User: What is the target, and where does the binder sit on it?

Model: It is a DUF306 domain-containing protein from Alphaproteobacteria. The site is a patch of strands with a neighbouring loop and part of a helix. All structures here are computed models, and every binding outcome is a prediction drawn from them, not a measurement.

User: The target sequence is: MTTALMMLAACATNGTGASPTGAASVSTLQEGEWRVENIRGAGVIDNLPATLLFGPDGRLSGNATCNRLIASYTVDGSKLTISPAGTTMMACPPALMDQERKLVDLLGKVSSYSIDHTGALVLTTTSGDKLVARR

The starting 69-residue minibinder, our first baseline, is: GYNIYAEIELSNGDIIEAYLYDDGTIYMAAYEIDGEDPYDALDQYDLDEVFDLAYAAIRDKYDAYLAAQ

Co-folded model of the target and the binder:
């Protein structure tokens, strides 16, 4: 009577790098300026682009619609943390100021990012709200 | 309404102002002082440097505020 000793092969989990729909890529995030298209499902005002530039030194800069925007950021995989933003103090018409406030508020709550299959940057907040930007 | 205000005097006499608002935004300004009159000078400065000063000053005031609670 031979007792068969079954050696279970270790599960090969080292290849489970299946990315979610949309991939985190810090080099893509930092590669160029992003033009904001959508803030929490709402389109942006035409002819006055809101922009975001993620510098390789951990500096976020851009245009928050009316005012210039500066912040610090860190990344760890798909996790993205943005500091309180600094802005200049120009006054613009209420619709522009409202869009700027929505943008800056969202940035302070961002918890993750991805680049989707169309090449768009998607920023996601802790509450699940999203910003979409393109090059 | 802002919660915290900080002012940074530069060696050339210019003033950096920082305001931490309720929404978490730090509003930044820079002024040249000529006599007693302030003149907007923000365009003369690298905004990255202004932000570093403003953020550090706001953090120092915020930490002091928390310690005094």
């Amino acid at each position: 009577m031979t007792t068969a000793l079954m050696m279970l092969a270790a599960c090969a989990t080292n290849g489970t790098g299946a990315s979610p729909t949309g991939a985190a890529s810090v080099s893509t995030l930092q590669e160029g300026e992003w033009r904001v298209e959508n803030i929490r499902g709402a389109g942006v005002i035409d002819n006055l682009p809101a922009t975001l530039l993620f510098g390789p030194d951990g500096r976020l800069s851009g245009n928050a619609t009316c005012n210039r925007l500066i912040a610090s950021y860190t990344v760890d995989g798909s996790k993205l943390t943005i500091s309180p933003a600094g802005t200049t103090m120009m006054a613009c018409p209420p619709a522009l100021m409202d869009q700027e406030r929505k943008l800056v508020d969202l940035l302070g709550k961002v918890s993750s990012y991805s680049i989707d299959h169309t090449g768009a940057l998607v920023l996601t907040t802790t509450s699940g709200d999203k910003l979409v930007a393109r090059r | 309404g802002y919660n915290i205000y900080a002012e940074i005097e530069l060696s050339n006499g210019d003033i950096i102002e920082a305001y931490l608002y309720d929404d978490g935004t730090i509003y930044m300004a820079a002024y040249e002082i000529d006599g007693e009159d302030p003149y907007d000078a923000l365009d003369q400065y690298d905004l990255d440097e202004v932000f570093d000063l403003a953020y550090a000053a706001i953090r120092d005031k915020y930490d002091a505020y928390l310690a005094a609670q």

Does the binder mutation L47Y improve recognition of the target?

Model: No, predicted recognition worsens sharply. L47, on the binder's first helix, rests against target R68, I70 and T88. With tyrosine, the complex cannot be modelled reliably. The larger, rigid ring may not fit there, and leucine stays.

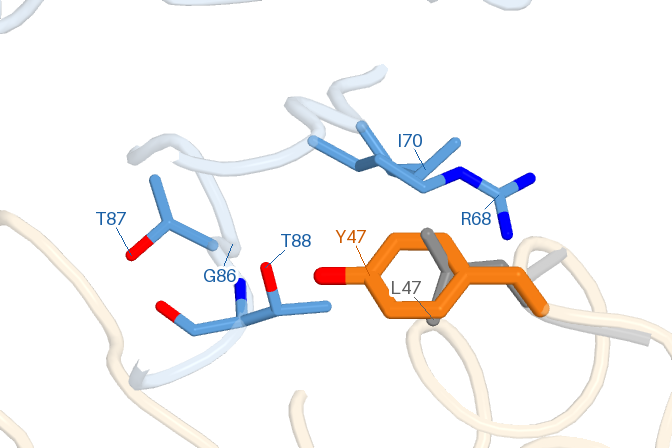
L47Y overlaid on the baseline pose near target R68, I70 and T88, with the old side chain gray, the new one orange and target residues blue. Throughout, dashed lines are the polar contacts of just the one model drawn; the discussion ignores those that don't recur across predictions.

User: Up, down or flat: how does M28A with F51K affect binding?

Model: Far down, in the prediction. M28, on the binder's third strand, contacts target G86 and T87, while helical F51 covers target R59, I70, A71 and G86. The variant has no dependable placement and is dropped. Lost nonpolar surface or a positive charge near R59 could be responsible, but the mutations cannot be separated.

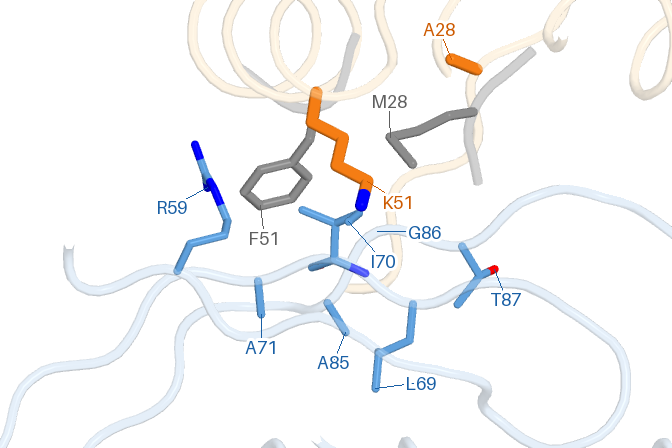
M28A and F51K overlaid on the baseline pose near target R59, I70, G86 and T87.

User: Does M28Q alone do anything to binding?

Model: Yes, it greatly weakens predicted binding, leaving no convincing complex. Glutamine could still make M28's backbone hydrogen bond to target T87, so the likelier problem is a polar amide replacing methionine's greasy side chain. The baseline keeps M28.

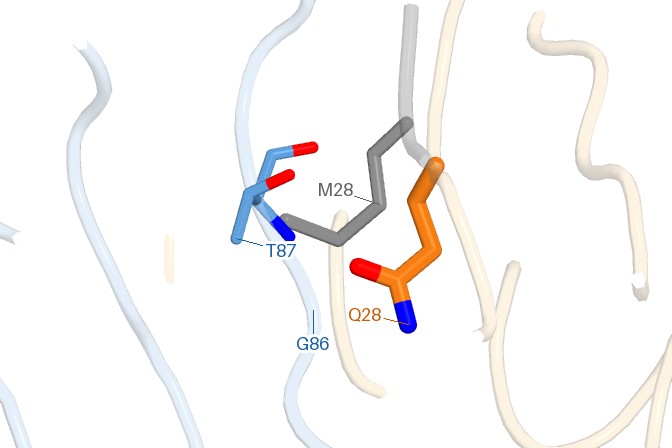
M28Q overlaid on the baseline pose beside target G86 and T87.

User: What does I26H do to binding?

Model: It weakens predicted binding severely and is discarded. Binder I26 pairs its backbone with target A85 and T87, joining strand to strand. With histidine, the binder's position becomes uncertain. Isoleucine's branched, nonpolar side chain favors strands and may help hold this one in shape.

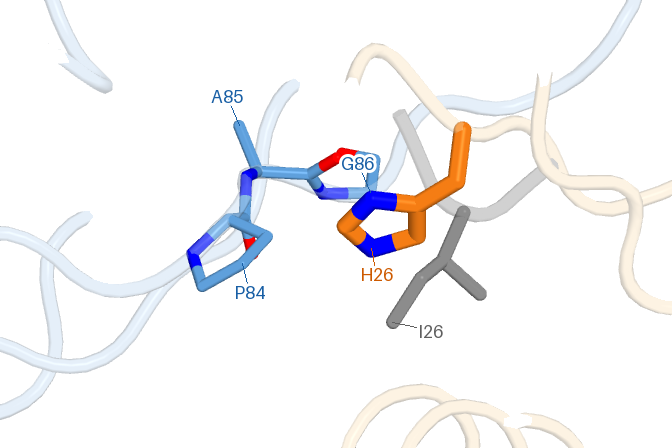
I26H near target P84, A85 and G86.

User: Following Y55F, how does the binder compare with the baseline?

Model: It is predicted to bind much better and becomes the baseline. Both rings at this helix position lie against target P84, but phenylalanine lacks the hydroxyl. Binder F51 now also reaches target P84 and A85, and binder Y62 hydrogen bonds to target S83. Removing the polar group may let the helix settle closer.

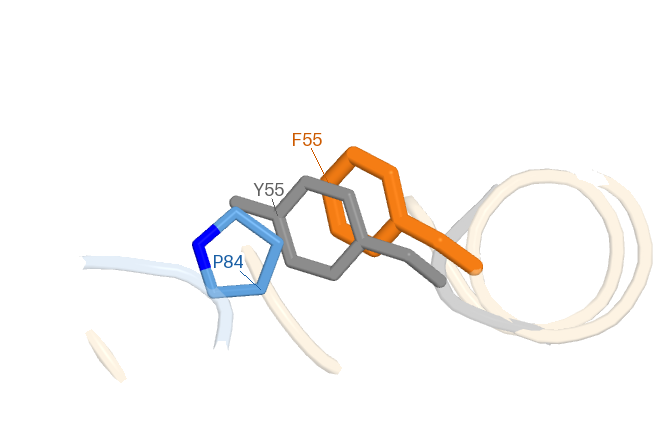
Y55F beside target P84.

User: What happens to binding with T25I?

Model: It likely stays put. T25, on the binder's third strand, only grazes target A85 and V104, whereas isoleucine sits against target G86 and V104. The added nonpolar contact brings no clear predicted benefit, so the baseline is unchanged.

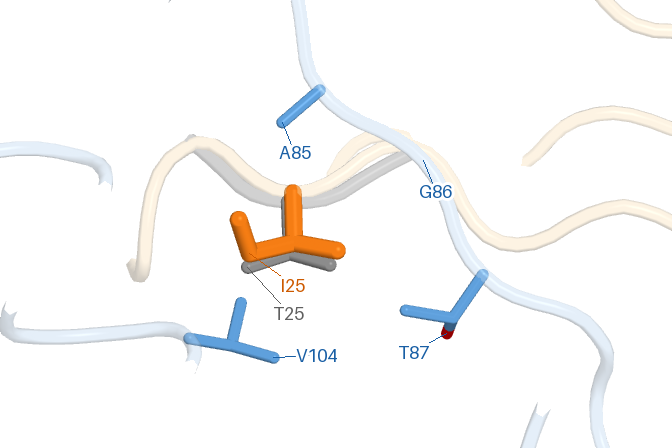
T25I near target A85, G86, T87 and V104.

User: Does I4A improve recognition?

Model: Yes, predicted recognition improves, and this design becomes the baseline. Neither residue at this position on the binder's first strand touches the target consistently. Elsewhere, binder T25 gains contact with target V104 and binder M28 loses contact with target G86. These shifts don't clearly explain the gain, which may be indirect.

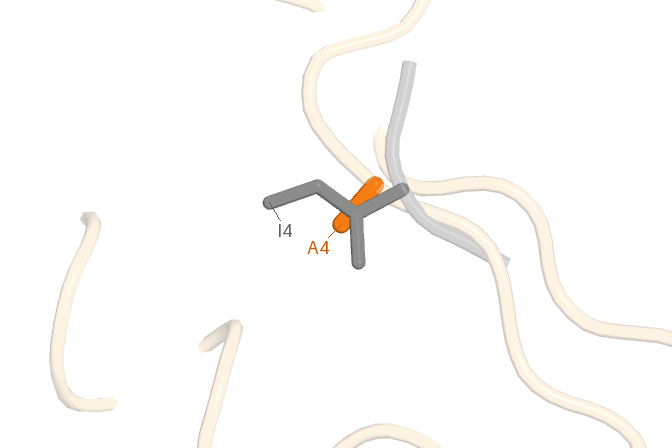
I4A, with no target residue close enough to draw.

User: Up, down or flat for I26N?

Model: Steeply down, as modelled, so I26 stays. The baseline's backbone pairing with target A85 and T87 gives way to an unresolved placement. Asparagine is polar and a poor strand former, which may undermine that pairing.

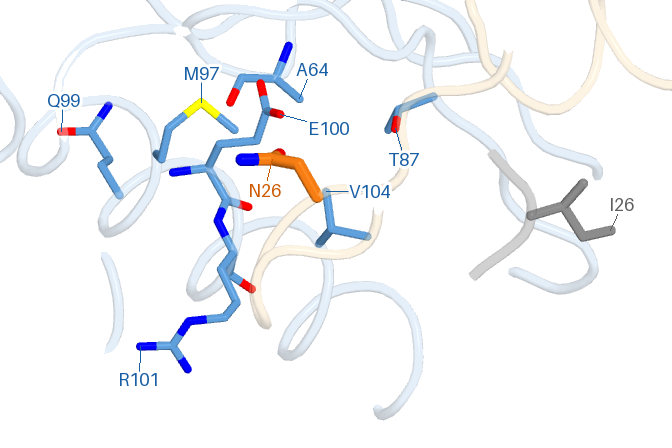
I26N overlaid on the baseline pose near target T87, R101 and V104.

User: Does I26F do anything to binding?

Model: Yes, it weakens predicted binding, though less than histidine or asparagine, and is not kept. Phenylalanine preserves the backbone bonds to target A85 and T87 and adds packing against A85 and G86. Staying nonpolar seems to help, but isoleucine's compact shape may fit better despite making fewer contacts.

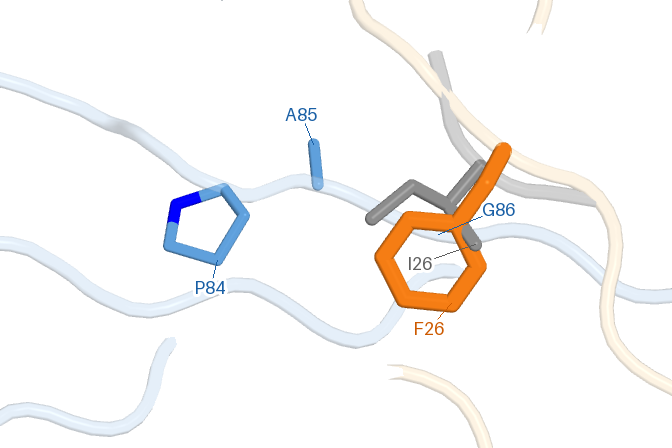
I26F beside target P84, A85 and G86.

User: What does M28Q with F55L do to binding?

Model: It weakens predicted binding drastically, and the baseline stands. Binder M28 lies against target I70 and T87, and F55 against target P84, but the variant yields no trustworthy complex. M28Q is already damaging alone in the starting design, so this says little about leucine at 55.

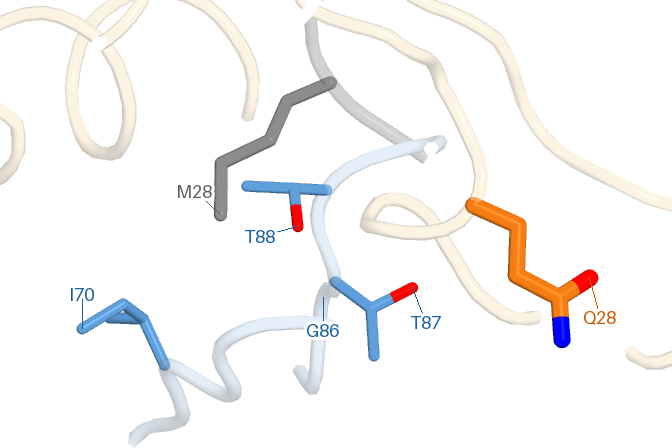
M28Q overlaid on the baseline pose near target I70, G86, T87 and T88.

User: Following D48H, how does the binder compare with the baseline?

Model: It is predicted to bind comparably, so D48 stays. The aspartate, on the binder's first helix, forms a salt bridge with target R59. Histidine instead hydrogen bonds to R59 and leans on both R59 and I70, which may offset the lost charge pair.

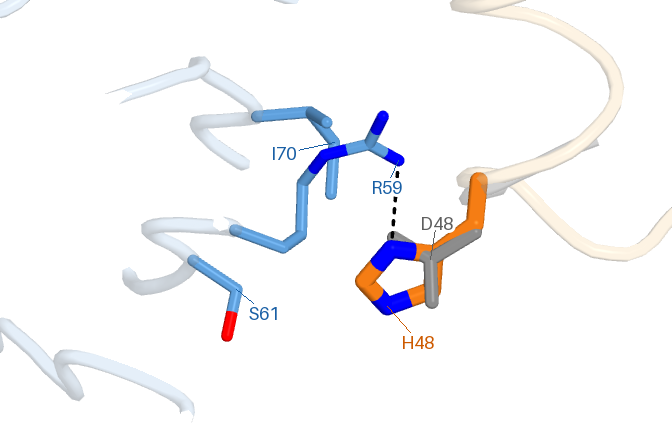
D48H near target R59, S61 and I70.

User: What happens to binding with F51L and F55H?

Model: It likely falls a long way, and neither mutation is kept. Binder F51 spans target R59, I70, A71 and P84 through G86, with F55 also on P84. The variant finds no reliable position. A smaller residue at 51 and a more polar one at 55 could each erode this patch.

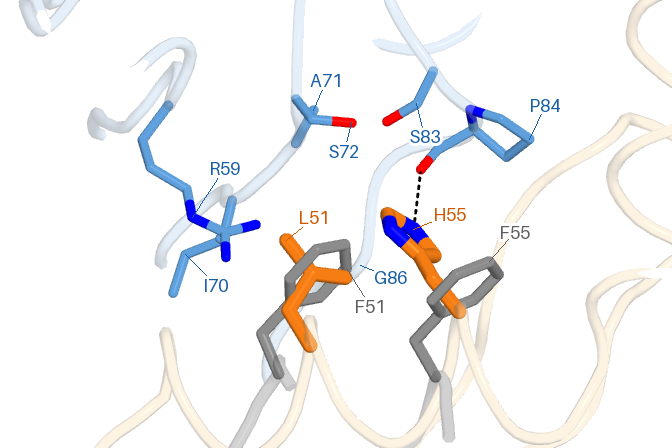
F51L and F55H near target R59, I70, P84 and G86.

User: Does L47R improve recognition?

Model: No, predicted recognition is far worse, so L47 remains. Leucine's fit against target R68, I70 and T88 gives way to an uncertain complex. Arginine may be repelled by R68, but like tyrosine it is also larger and more polar, suggesting that this spot prefers a compact hydrophobic residue.

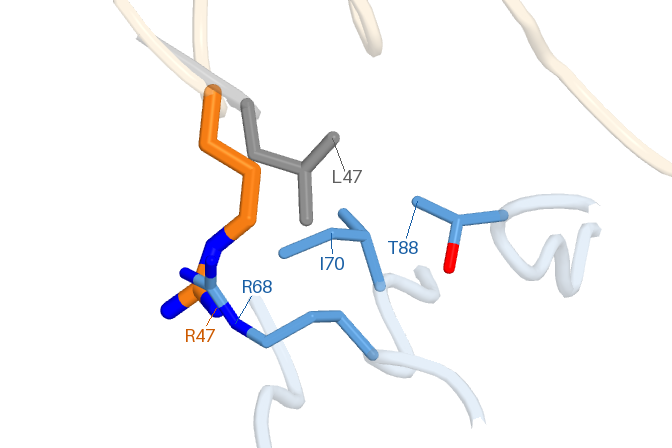
L47R overlaid on the baseline pose near target R68, I70 and T88.

User: Up, down or flat for T25F with D52E?

Model: Flat, by prediction, so the baseline holds. Binder F25 extends threonine's contact with target V104 to L69 and A85 through T87. On the binder's helix, E52 only brushes target R59, where D52 makes a salt bridge. Other contacts shift too, with binder L47 leaving target T88. Gains and losses may cancel, or both mutations may matter little.

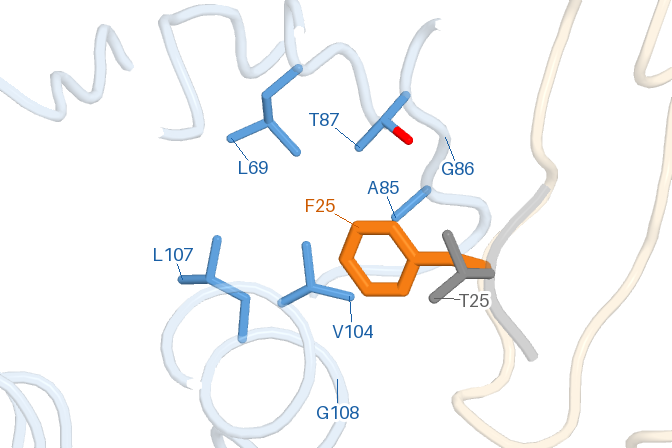
T25F near target L69, A85, T87 and V104.

User: Does N3L with T25I do anything to binding?

Model: Yes, it strengthens predicted binding and becomes the baseline. Position 3, on the binder's first strand, has no consistent target contact either way. Binder I25 meets target V104 as threonine does, and binder M28 regains target G86. T25I alone is neutral on an earlier baseline, but N3L is never tested alone, so the source of the gain is unclear.

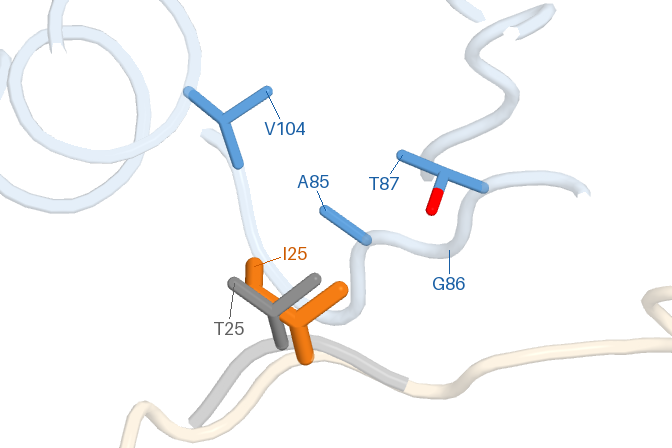
T25I near target A85, G86, T87 and V104.

User: What does D48N do to binding?

Model: Nothing notable; predicted binding holds steady and D48 is retained. Asparagine trades the salt bridge with target R59 for a hydrogen bond and packing against it. As with histidine, a polar partner seems sufficient here without a negative charge.

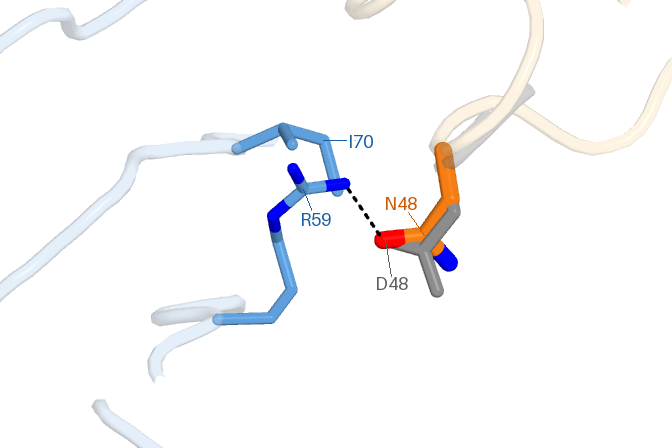
D48N near target R59 and I70.

User: Which design is best overall?

Model: The one carrying N3L, I4A, T25I and Y55F. It has a confidently modelled interface and is predicted to bind far better than the start. Its sequence is: GYLAYAEIELSNGDIIEAYLYDDGIIYMAAYEIDGEDPYDALDQYDLDEVFDLAFAAIRDKYDAYLAAQ

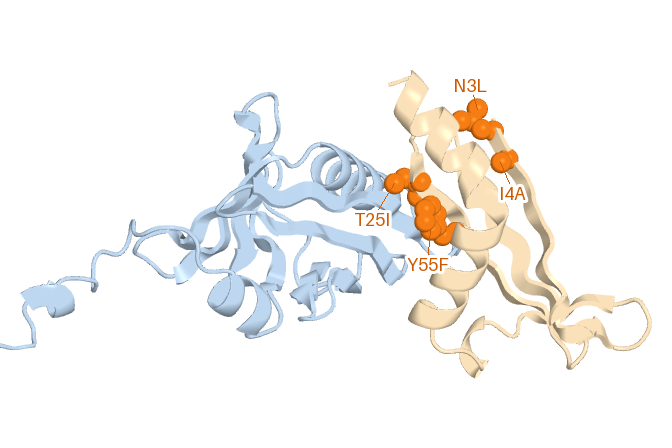
The whole final complex, with the target pale blue, the binder pale orange and side chains that differ from the start as orange spheres.

User: What does this target want from a binder?

Model: The predictions favor a binder strand paired with target A85 and T87, with isoleucine at 26 and methionine at 28. Beside it, they favor a nonpolar helix face: compact L47 against target R68, I70 and T88, F51 spanning target I70 to P84, and phenylalanine over tyrosine at 55. Binder Y19 and Y27 against target M89, L42 against T88 and Y62 near S83 complete the interface, though none is varied.

Binder position 48, facing target R59, accepts aspartate, histidine or asparagine, and position 25, near target V104, also tolerates change. Positions away from the interface, such as 4, can matter too. The predictions argue against polar side chains at 26 and 28, an aromatic ring at 26, bulky or positive residues at 47, and giving up both phenylalanines at 51 and 55.